# Substitutions in a minibinder against a DUF86 domain-containing protein

The target was a DUF86 domain-containing protein from Pseudomonadota: MDEFPGDHAEQVKEIYARFGLAIYQAQCLEHGLVNALVMLDLIPNERHKVKSRAQWEGLVDYFMDSKFELTLGKLIKSLSAVAAVPDNLAQDLASALKLRNYLAHHYFRERSEMFVSATGRRKMFDELIEWCDQLSKADDELSFVVAPAAAAAGLTPELQEKLFKELLERAQNSS

The starting design was a three-helix minibinder of 68 residues: MSEVEKLIKKLSRISPEIGKSVLKIIKKEKLSEEDAIILIVLAQGANTPLIREEKKEEIKNLWDKIEK

Predicted starting complex, target first:
Amino acid sequence: MDEFPGDHAEQVKEIYARFGLAIYQAQCLEHGLVNALVMLDLIPNERHKVKSRAQWEGLVDYFMDSKFELTLGKLIKSLSAVAAVPDNLAQDLASALKLRNYLAHHYFRERSEMFVSATGRRKMFDELIEWCDQLSKADDELSFVVAPAAAAAGLTPELQEKLFKELLERAQNSS
Amino acid sequence: MSEVEKLIKKLSRISPEIGKSVLKIIKKEKLSEEDAIILIVLAQGANTPLIREEKKEEIKNLWDKIEK
Repeated sequence: MDEFPGDHAEQVKEIYARFGLAIYQAQCLEHGLVNALVMLDLIPNERHKVKSRAQWEGLVDYFMDSKFELTLGKLIKSLSAVAAVPDNLAQDLASALKLRNYLAHHYFRERSEMFVSATGRRKMFDELIEWCDQLSKADDELSFVVAPAAAAAGLTPELQEKLFKELLERAQNSS
Repeated sequence: MSEVEKLIKKLSRISPEIGKSVLKIIKKEKLSEEDAIILIVLAQGANTPLIREEKKEEIKNLWDKIEK
């Protein structure tokens, strides 16, 4: 349970921070979807046709640049076209899309009356925390579905954890 | 693991260089949790091209692992 400040200015700052965090989580999900398409479409369908590293690099650039230009909705549709998406992930991705669109296009306009009172700001804070968790959960579910293919390609959870631990140690030593 | 560390971990999976830079700033400046979150959010948004290039490079480097 996250602490909500009593000061008006800090309440406003916390809401902006949590709104930004929700958008951040949606962006992480977009990167996760591009990664999923690499692991579940590009590699299994194209890697065996490639004869050199130079050819591979060109194919990766072509594929990934095209996927980075897609909207979140188009990324989700692309995933469903190339993989059997479990029902829970499909539902959570659809919800994440609606949520991202609401946050990006409507949120502050439709919350303007809530935003002017401490009670309303507390409600916004609580819902933004819930929505951040919802978006993060969708990303985690996606990662779980992709994990076997990612591991087969050499991207193991162990390696990723090792690299993160090294980053934390380096940052600690440099301070 | 703190919320900030979890967020940095997620950012670092996308871009190790941006994750490292942001973590250094947070530690050096002793940022509050709220300020650290704001920095993480801004760093991701401002560095999208670099993040995309680093992810592509990660996939390119799987050449040796997949070929074997």

The site was broad and mostly helical. Binder helix 1 lay against target Leu21, Tyr24 and Cys28, and helix 2 against target Leu167 to Ala171. The long helix 3 ran from target Lys13 and Glu14 to a nonpolar patch around Val38, Val60 and Met64, bordered by Asp61 and Asp65.

All structures and binding effects were predicted by computation, not measured. Each design was built from and compared with the best so far, called the reference.

## Design 1: p.Glu5Arg + p.Leu11Phe + p.Arg52Lys

The binder carrying p.Glu5Arg + p.Leu11Phe + p.Arg52Lys was predicted to bind far worse than the start, which remained the reference. Binder Glu5 had only grazed the target, but Leu11 had made a backbone hydrogen bond with target Tyr24, and Arg52 had engaged target Phe68 and Glu69. The variant could not be placed reliably, so the cause remained unclear.

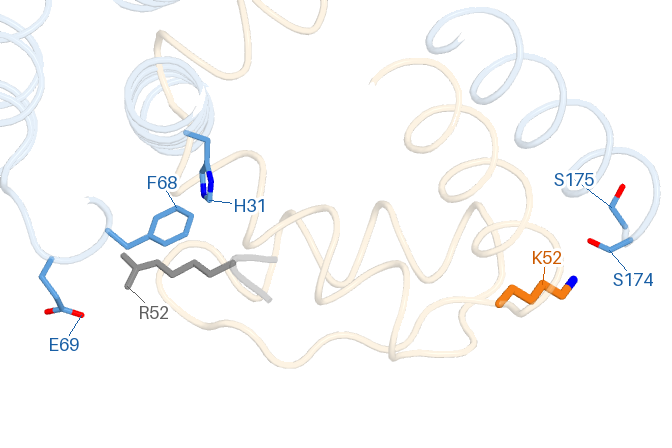
Binder p.Arg52Lys is overlaid on the starting pose near target His31, Phe68 and Glu69, with the old side chain gray, the new one orange and target residues blue. Only one of the repeated predictions is pictured each time, with dashes for its possible hydrogen bonds; the text counts only contacts that most of the models share.

## Design 2: p.Ile66Leu

Swapping in p.Ile66Leu left predicted binding about equally good, and it was not kept. In the binder's terminal loop, both isomers rested against target Ile43, Arg47 and Ala153. Leucine added contact with target Trp56 and a backbone hydrogen bond to Arg47, without evident benefit.

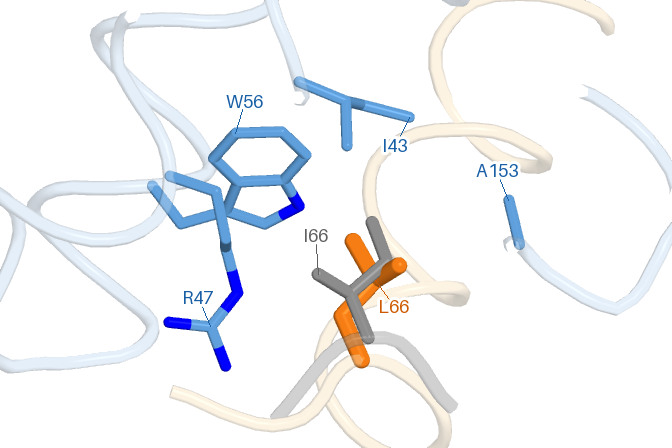
Binder p.Ile66Leu is shown with target Ile43, Arg47, Trp56 and Ala153.

## Design 3: p.Glu34Asn

The substitution p.Glu34Asn likely made modelled binding neither tighter nor looser, so the reference stood. On binder helix 3, Glu34 had packed against target Lys13 and Glu14, with its charge near the acidic Glu10 and Glu14. Asparagine removed that charge but lost most of the contact, and the effects may have cancelled.

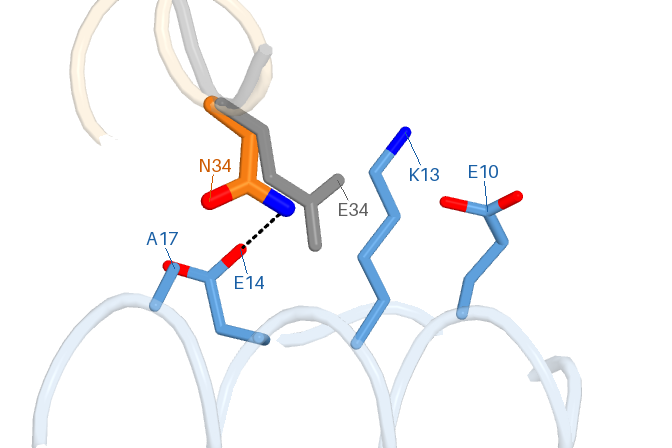
Binder p.Glu34Asn is shown with target Glu10, Lys13, Glu14 and Ala17.

## Design 4: p.Glu34Thr

Introducing p.Glu34Thr increased predicted affinity and gave a new reference. Unlike asparagine, threonine stayed against target Lys13 and Glu14 and hydrogen-bonded to the latter. It probably relieved the repulsion without sacrificing the fit.

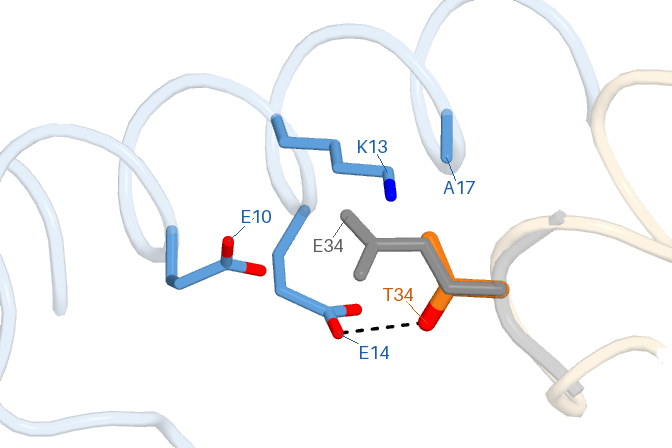
Binder p.Glu34Thr appears beside target Glu10, Lys13, Glu14 and Ala17.

## Design 5: p.Lys24Met

The model suggested that p.Lys24Met left affinity about where it was, and lysine stayed. From binder helix 2, either side chain touched target Ala171, a contact that apparently needed no charge.

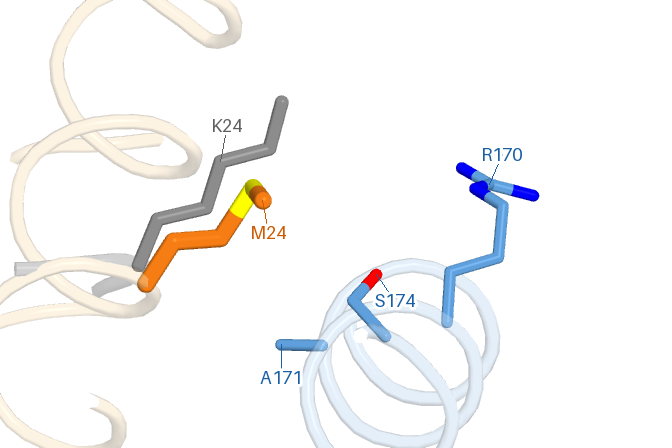
Binder p.Lys24Met is shown with target Arg170, Ala171 and Ser174.

## Design 6: p.Lys60Arg + p.Leu62Glu

It seemed that p.Lys60Arg + p.Leu62Glu left predicted affinity lower, and both were dropped. On binder helix 3, Arg60 preserved lysine's contacts, including the salt bridge to target Asp61. Binder Glu62 paired with target Arg47 but gave up leucine's packing against Ala153 and Leu155. That nonpolar loss was a plausible cause, although neither substitution was tested alone.

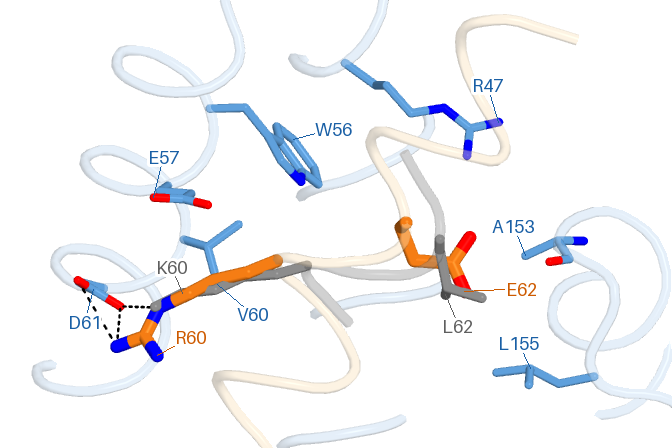
Binder p.Lys60Arg + p.Leu62Glu appears with target Arg47, Asp61, Ala153 and Leu155.

## Design 7: p.Lys60Tyr

The binder carrying p.Lys60Tyr underperformed the reference in predicted binding and was set aside. Tyrosine still lay against target Glu57 and Val60, but offered Asp61 a hydrogen bond in place of a salt bridge. This acidic edge probably preferred a positive partner.

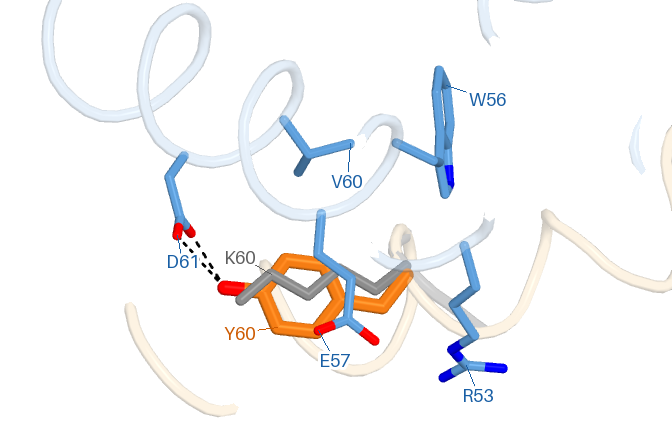
Binder p.Lys60Tyr is shown with target Glu57, Val60 and Asp61.

## Design 8: p.Ile14Leu + p.Lys55Met

Swapping in p.Ile14Leu + p.Lys55Met produced a stronger predicted binder, and both were carried forward. On binder helix 3, Met55 gave up lysine's hydrogen bond to target Asn35 and settled among His31, Met64 and Phe68, surroundings suited to a flexible nonpolar chain. Binder Thr48 and Arg52 gained hydrogen bonds to target Gln27 and His31, respectively. Leu14, on binder helix 1, only brushed target His31, where isoleucine had packed. The two contributions could not be separated.

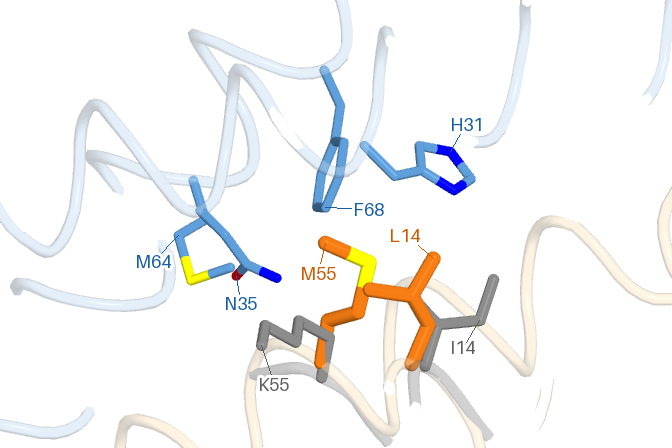
Binder p.Ile14Leu + p.Lys55Met appears with target His31, Asn35, Met64 and Phe68.

## Design 9: p.Ile8Trp + p.Lys56Arg

The pair p.Ile8Trp + p.Lys56Arg likely made modelled binding far looser, and it was discarded. On binder helix 1, Ile8 had touched target Phe164, whereas tryptophan found no stable partner. On binder helix 3, Arg56 kept the salt bridges to target Asp61 and Asp65 but lost Phe68. The whole binder shifted, losing its Lys9 salt bridge to target Glu161. Either substitution could have been responsible.

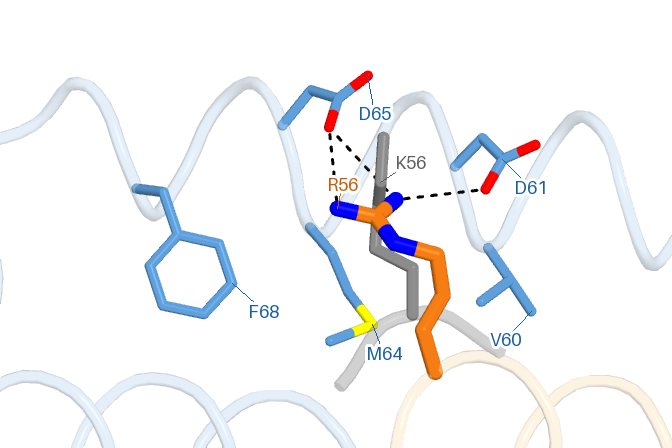
Binder p.Lys56Arg is shown with target Asp61, Met64, Asp65 and Phe68.

## Design 10: p.Lys56Gln + p.Leu62Trp

Introducing p.Lys56Gln + p.Leu62Trp decreased computed affinity, so the reference stood. Binder Gln56 replaced the salt bridges to target Asp61 and Asp65 with hydrogen bonds, while binder Trp62 exchanged target Ala153 for Met39. Lost charge, added bulk or both may have mattered.

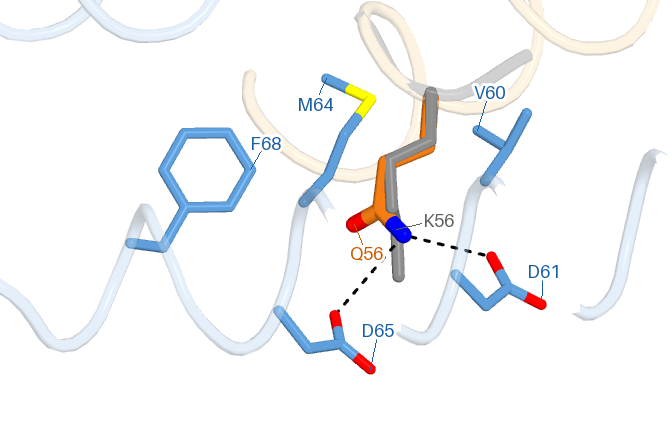
Binder p.Lys56Gln appears beside target Asp61, Met64, Asp65 and Phe68.

## Design 11: p.Ile59Trp

The model suggested that p.Ile59Trp left affinity higher than before, and this design became the reference. From binder helix 3, isoleucine had reached target Val38, Val60 and Met64. Tryptophan kept these, extended to target Met39, Ile43, Ala153 and Leu155, and hydrogen-bonded to Asn35. Its large ring apparently filled a nonpolar pocket that isoleucine had only partly occupied.

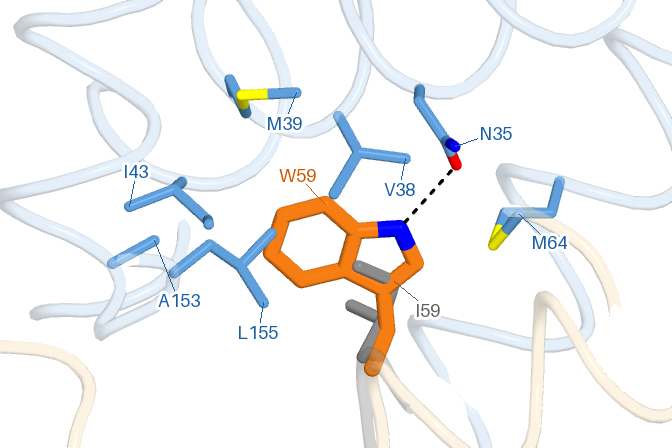
Binder p.Ile59Trp is shown with target Asn35, Val38, Met39, Ile43, Met64, Ala153 and Leu155.

## Design 12: p.Lys10Arg

It seemed that p.Lys10Arg left predicted affinity about where it was, and it was not adopted. On binder helix 1, arginine kept the salt bridge to target Asp139 and added one to Asp140, but lost the hydrogen bond to Ser136, perhaps an even trade.

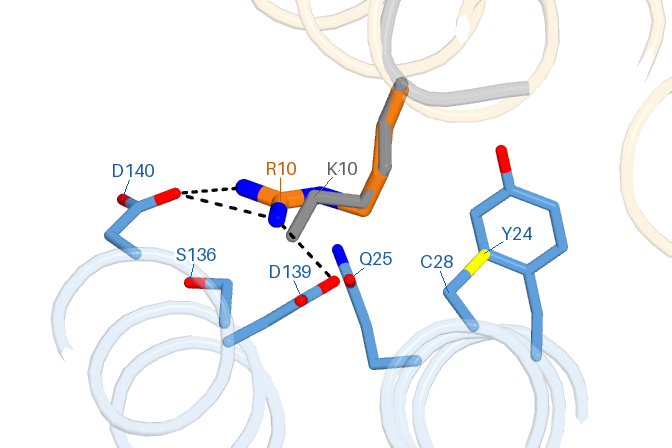
Binder p.Lys10Arg appears with target Gln25, Ser136, Asp139 and Asp140.

## Design 13: p.Thr34Ile

The binder carrying p.Thr34Ile fell far short of the reference in predicted binding, so threonine stayed. Isoleucine, similarly branched but lacking a hydroxyl, lost the hydrogen bond to target Glu14 and lay against Ala17 and Arg18 instead. The pose moved, separating binder Leu7 from target Leu21 and Tyr24. A polar residue here probably helped to position the binder.

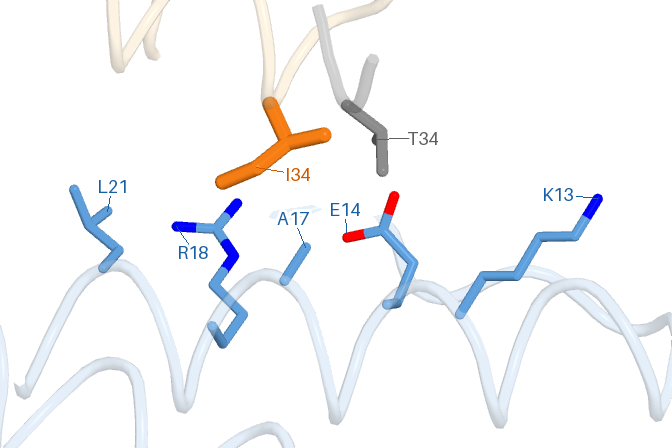
Binder p.Thr34Ile is shown with target Lys13, Glu14, Ala17 and Arg18.

## Design 14: p.Met55Lys + p.Trp59Ile

Swapping in p.Met55Lys + p.Trp59Ile left a weaker predicted binder, and neither reversion was kept. Binder Ile59 made only its earlier, narrower set of contacts, and Lys55 lost target His31 and Phe68. This agreed with design 11 but did not establish methionine's own contribution.

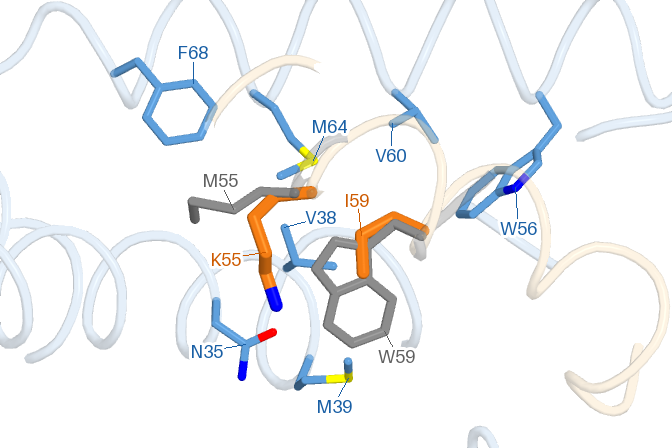
Binder p.Met55Lys + p.Trp59Ile appears with target Asn35, Val38, Met39, Met64 and Phe68.

## Design 15: p.Glu3Met + p.Lys20Leu + p.Val41Ala

Together, p.Glu3Met + p.Lys20Leu + p.Val41Ala likely made modelled binding tighter, and all entered the reference. On binder helix 2, Leu20 removed a positive charge beside target Arg170 and added packing against Ala171. On helix 1, binder Met3 surrendered the salt bridge to target Arg18, which binder Glu33 took up. On helix 3, the smaller Ala41 still met target Gly20 but no longer Leu21. Reduced repulsion may have helped, but no substitution could be credited alone.

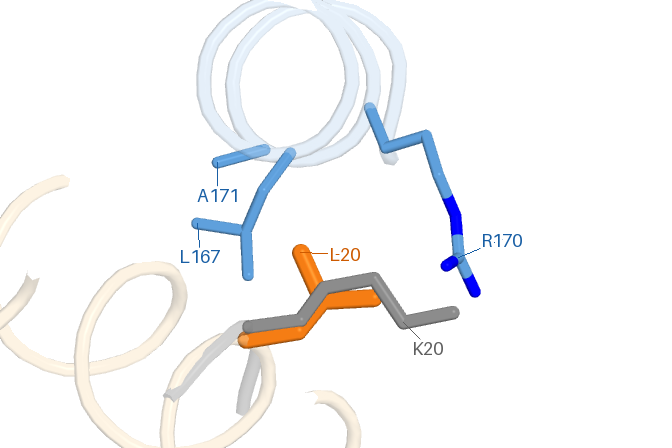
Binder p.Lys20Leu is shown with target Leu167, Arg170 and Ala171.

## Design 16: p.Lys9Phe + p.Lys24Glu + p.Trp63Phe

Introducing p.Lys9Phe + p.Lys24Glu + p.Trp63Phe decreased predicted affinity, and none was retained. Binder Phe9 lost the salt bridge to target Glu161, while binder Glu24 hydrogen-bonded to target Ser174. Near the end of binder helix 3, Phe63 lost target Lys51 but gained Arg47. The missing salt bridge and the smaller ring were both possible causes.

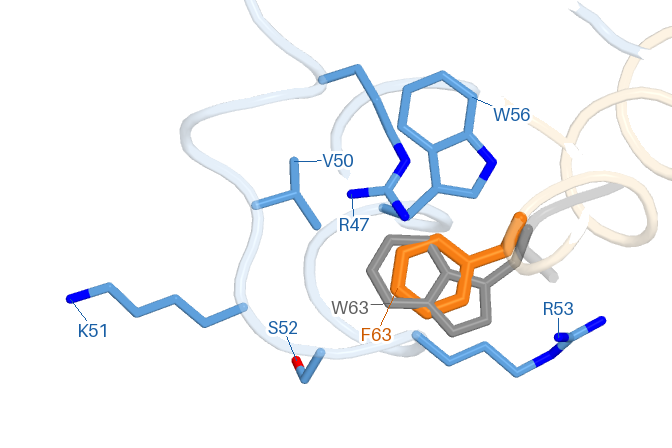
Binder p.Trp63Phe appears with target Arg47, Val50, Lys51, Ser52, Arg53 and Trp56.

## The final design and the target's preferences

Design 15 was the best overall, with predicted binding far better than the start. It carried p.Glu3Met + p.Ile14Leu + p.Lys20Leu + p.Glu34Thr + p.Val41Ala + p.Lys55Met + p.Ile59Trp.

Its sequence was: MSMVEKLIKKLSRLSPEIGLSVLKIIKKEKLSETDAIILIALAQGANTPLIREEMKEEWKNLWDKIEK

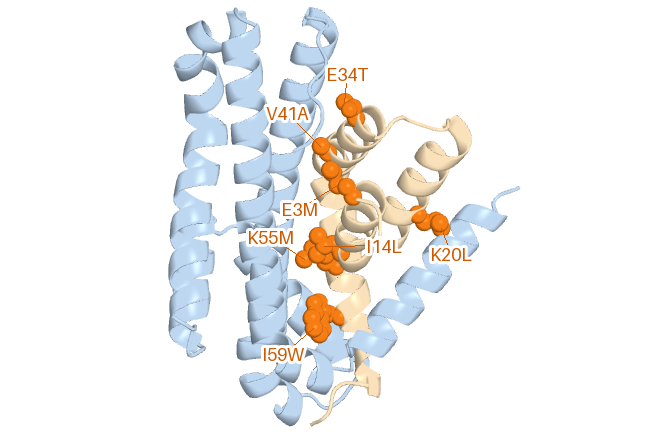
The final complex shows the target in pale blue and the binder in pale orange, with side chains that differ from the start as orange spheres.

The predictions most clearly favored three binder features, each tested alone: tryptophan at 59 for the pocket around target Val38 and Met64, the small, neutral, polar threonine at 34 beside target Glu14, and lysine rather than tyrosine at 60 opposite target Asp61.

Grouped substitutions gave less certain support for nonpolar binder residues at 20, 55 and 62, tryptophan at 63, and lysines at 9 and 56 facing target carboxylates. Binder Leu7 against target Tyr24 and a positive residue at 10 near target Asp139 also belonged to the favored interface, while binder positions 24 and 66 tolerated methionine and leucine, respectively.

The predictions argued against an acidic or purely nonpolar side chain at binder position 34, against giving up salt bridges to the target's acidic residues, and against changes that drew helix 1 away from target Leu21 and Tyr24.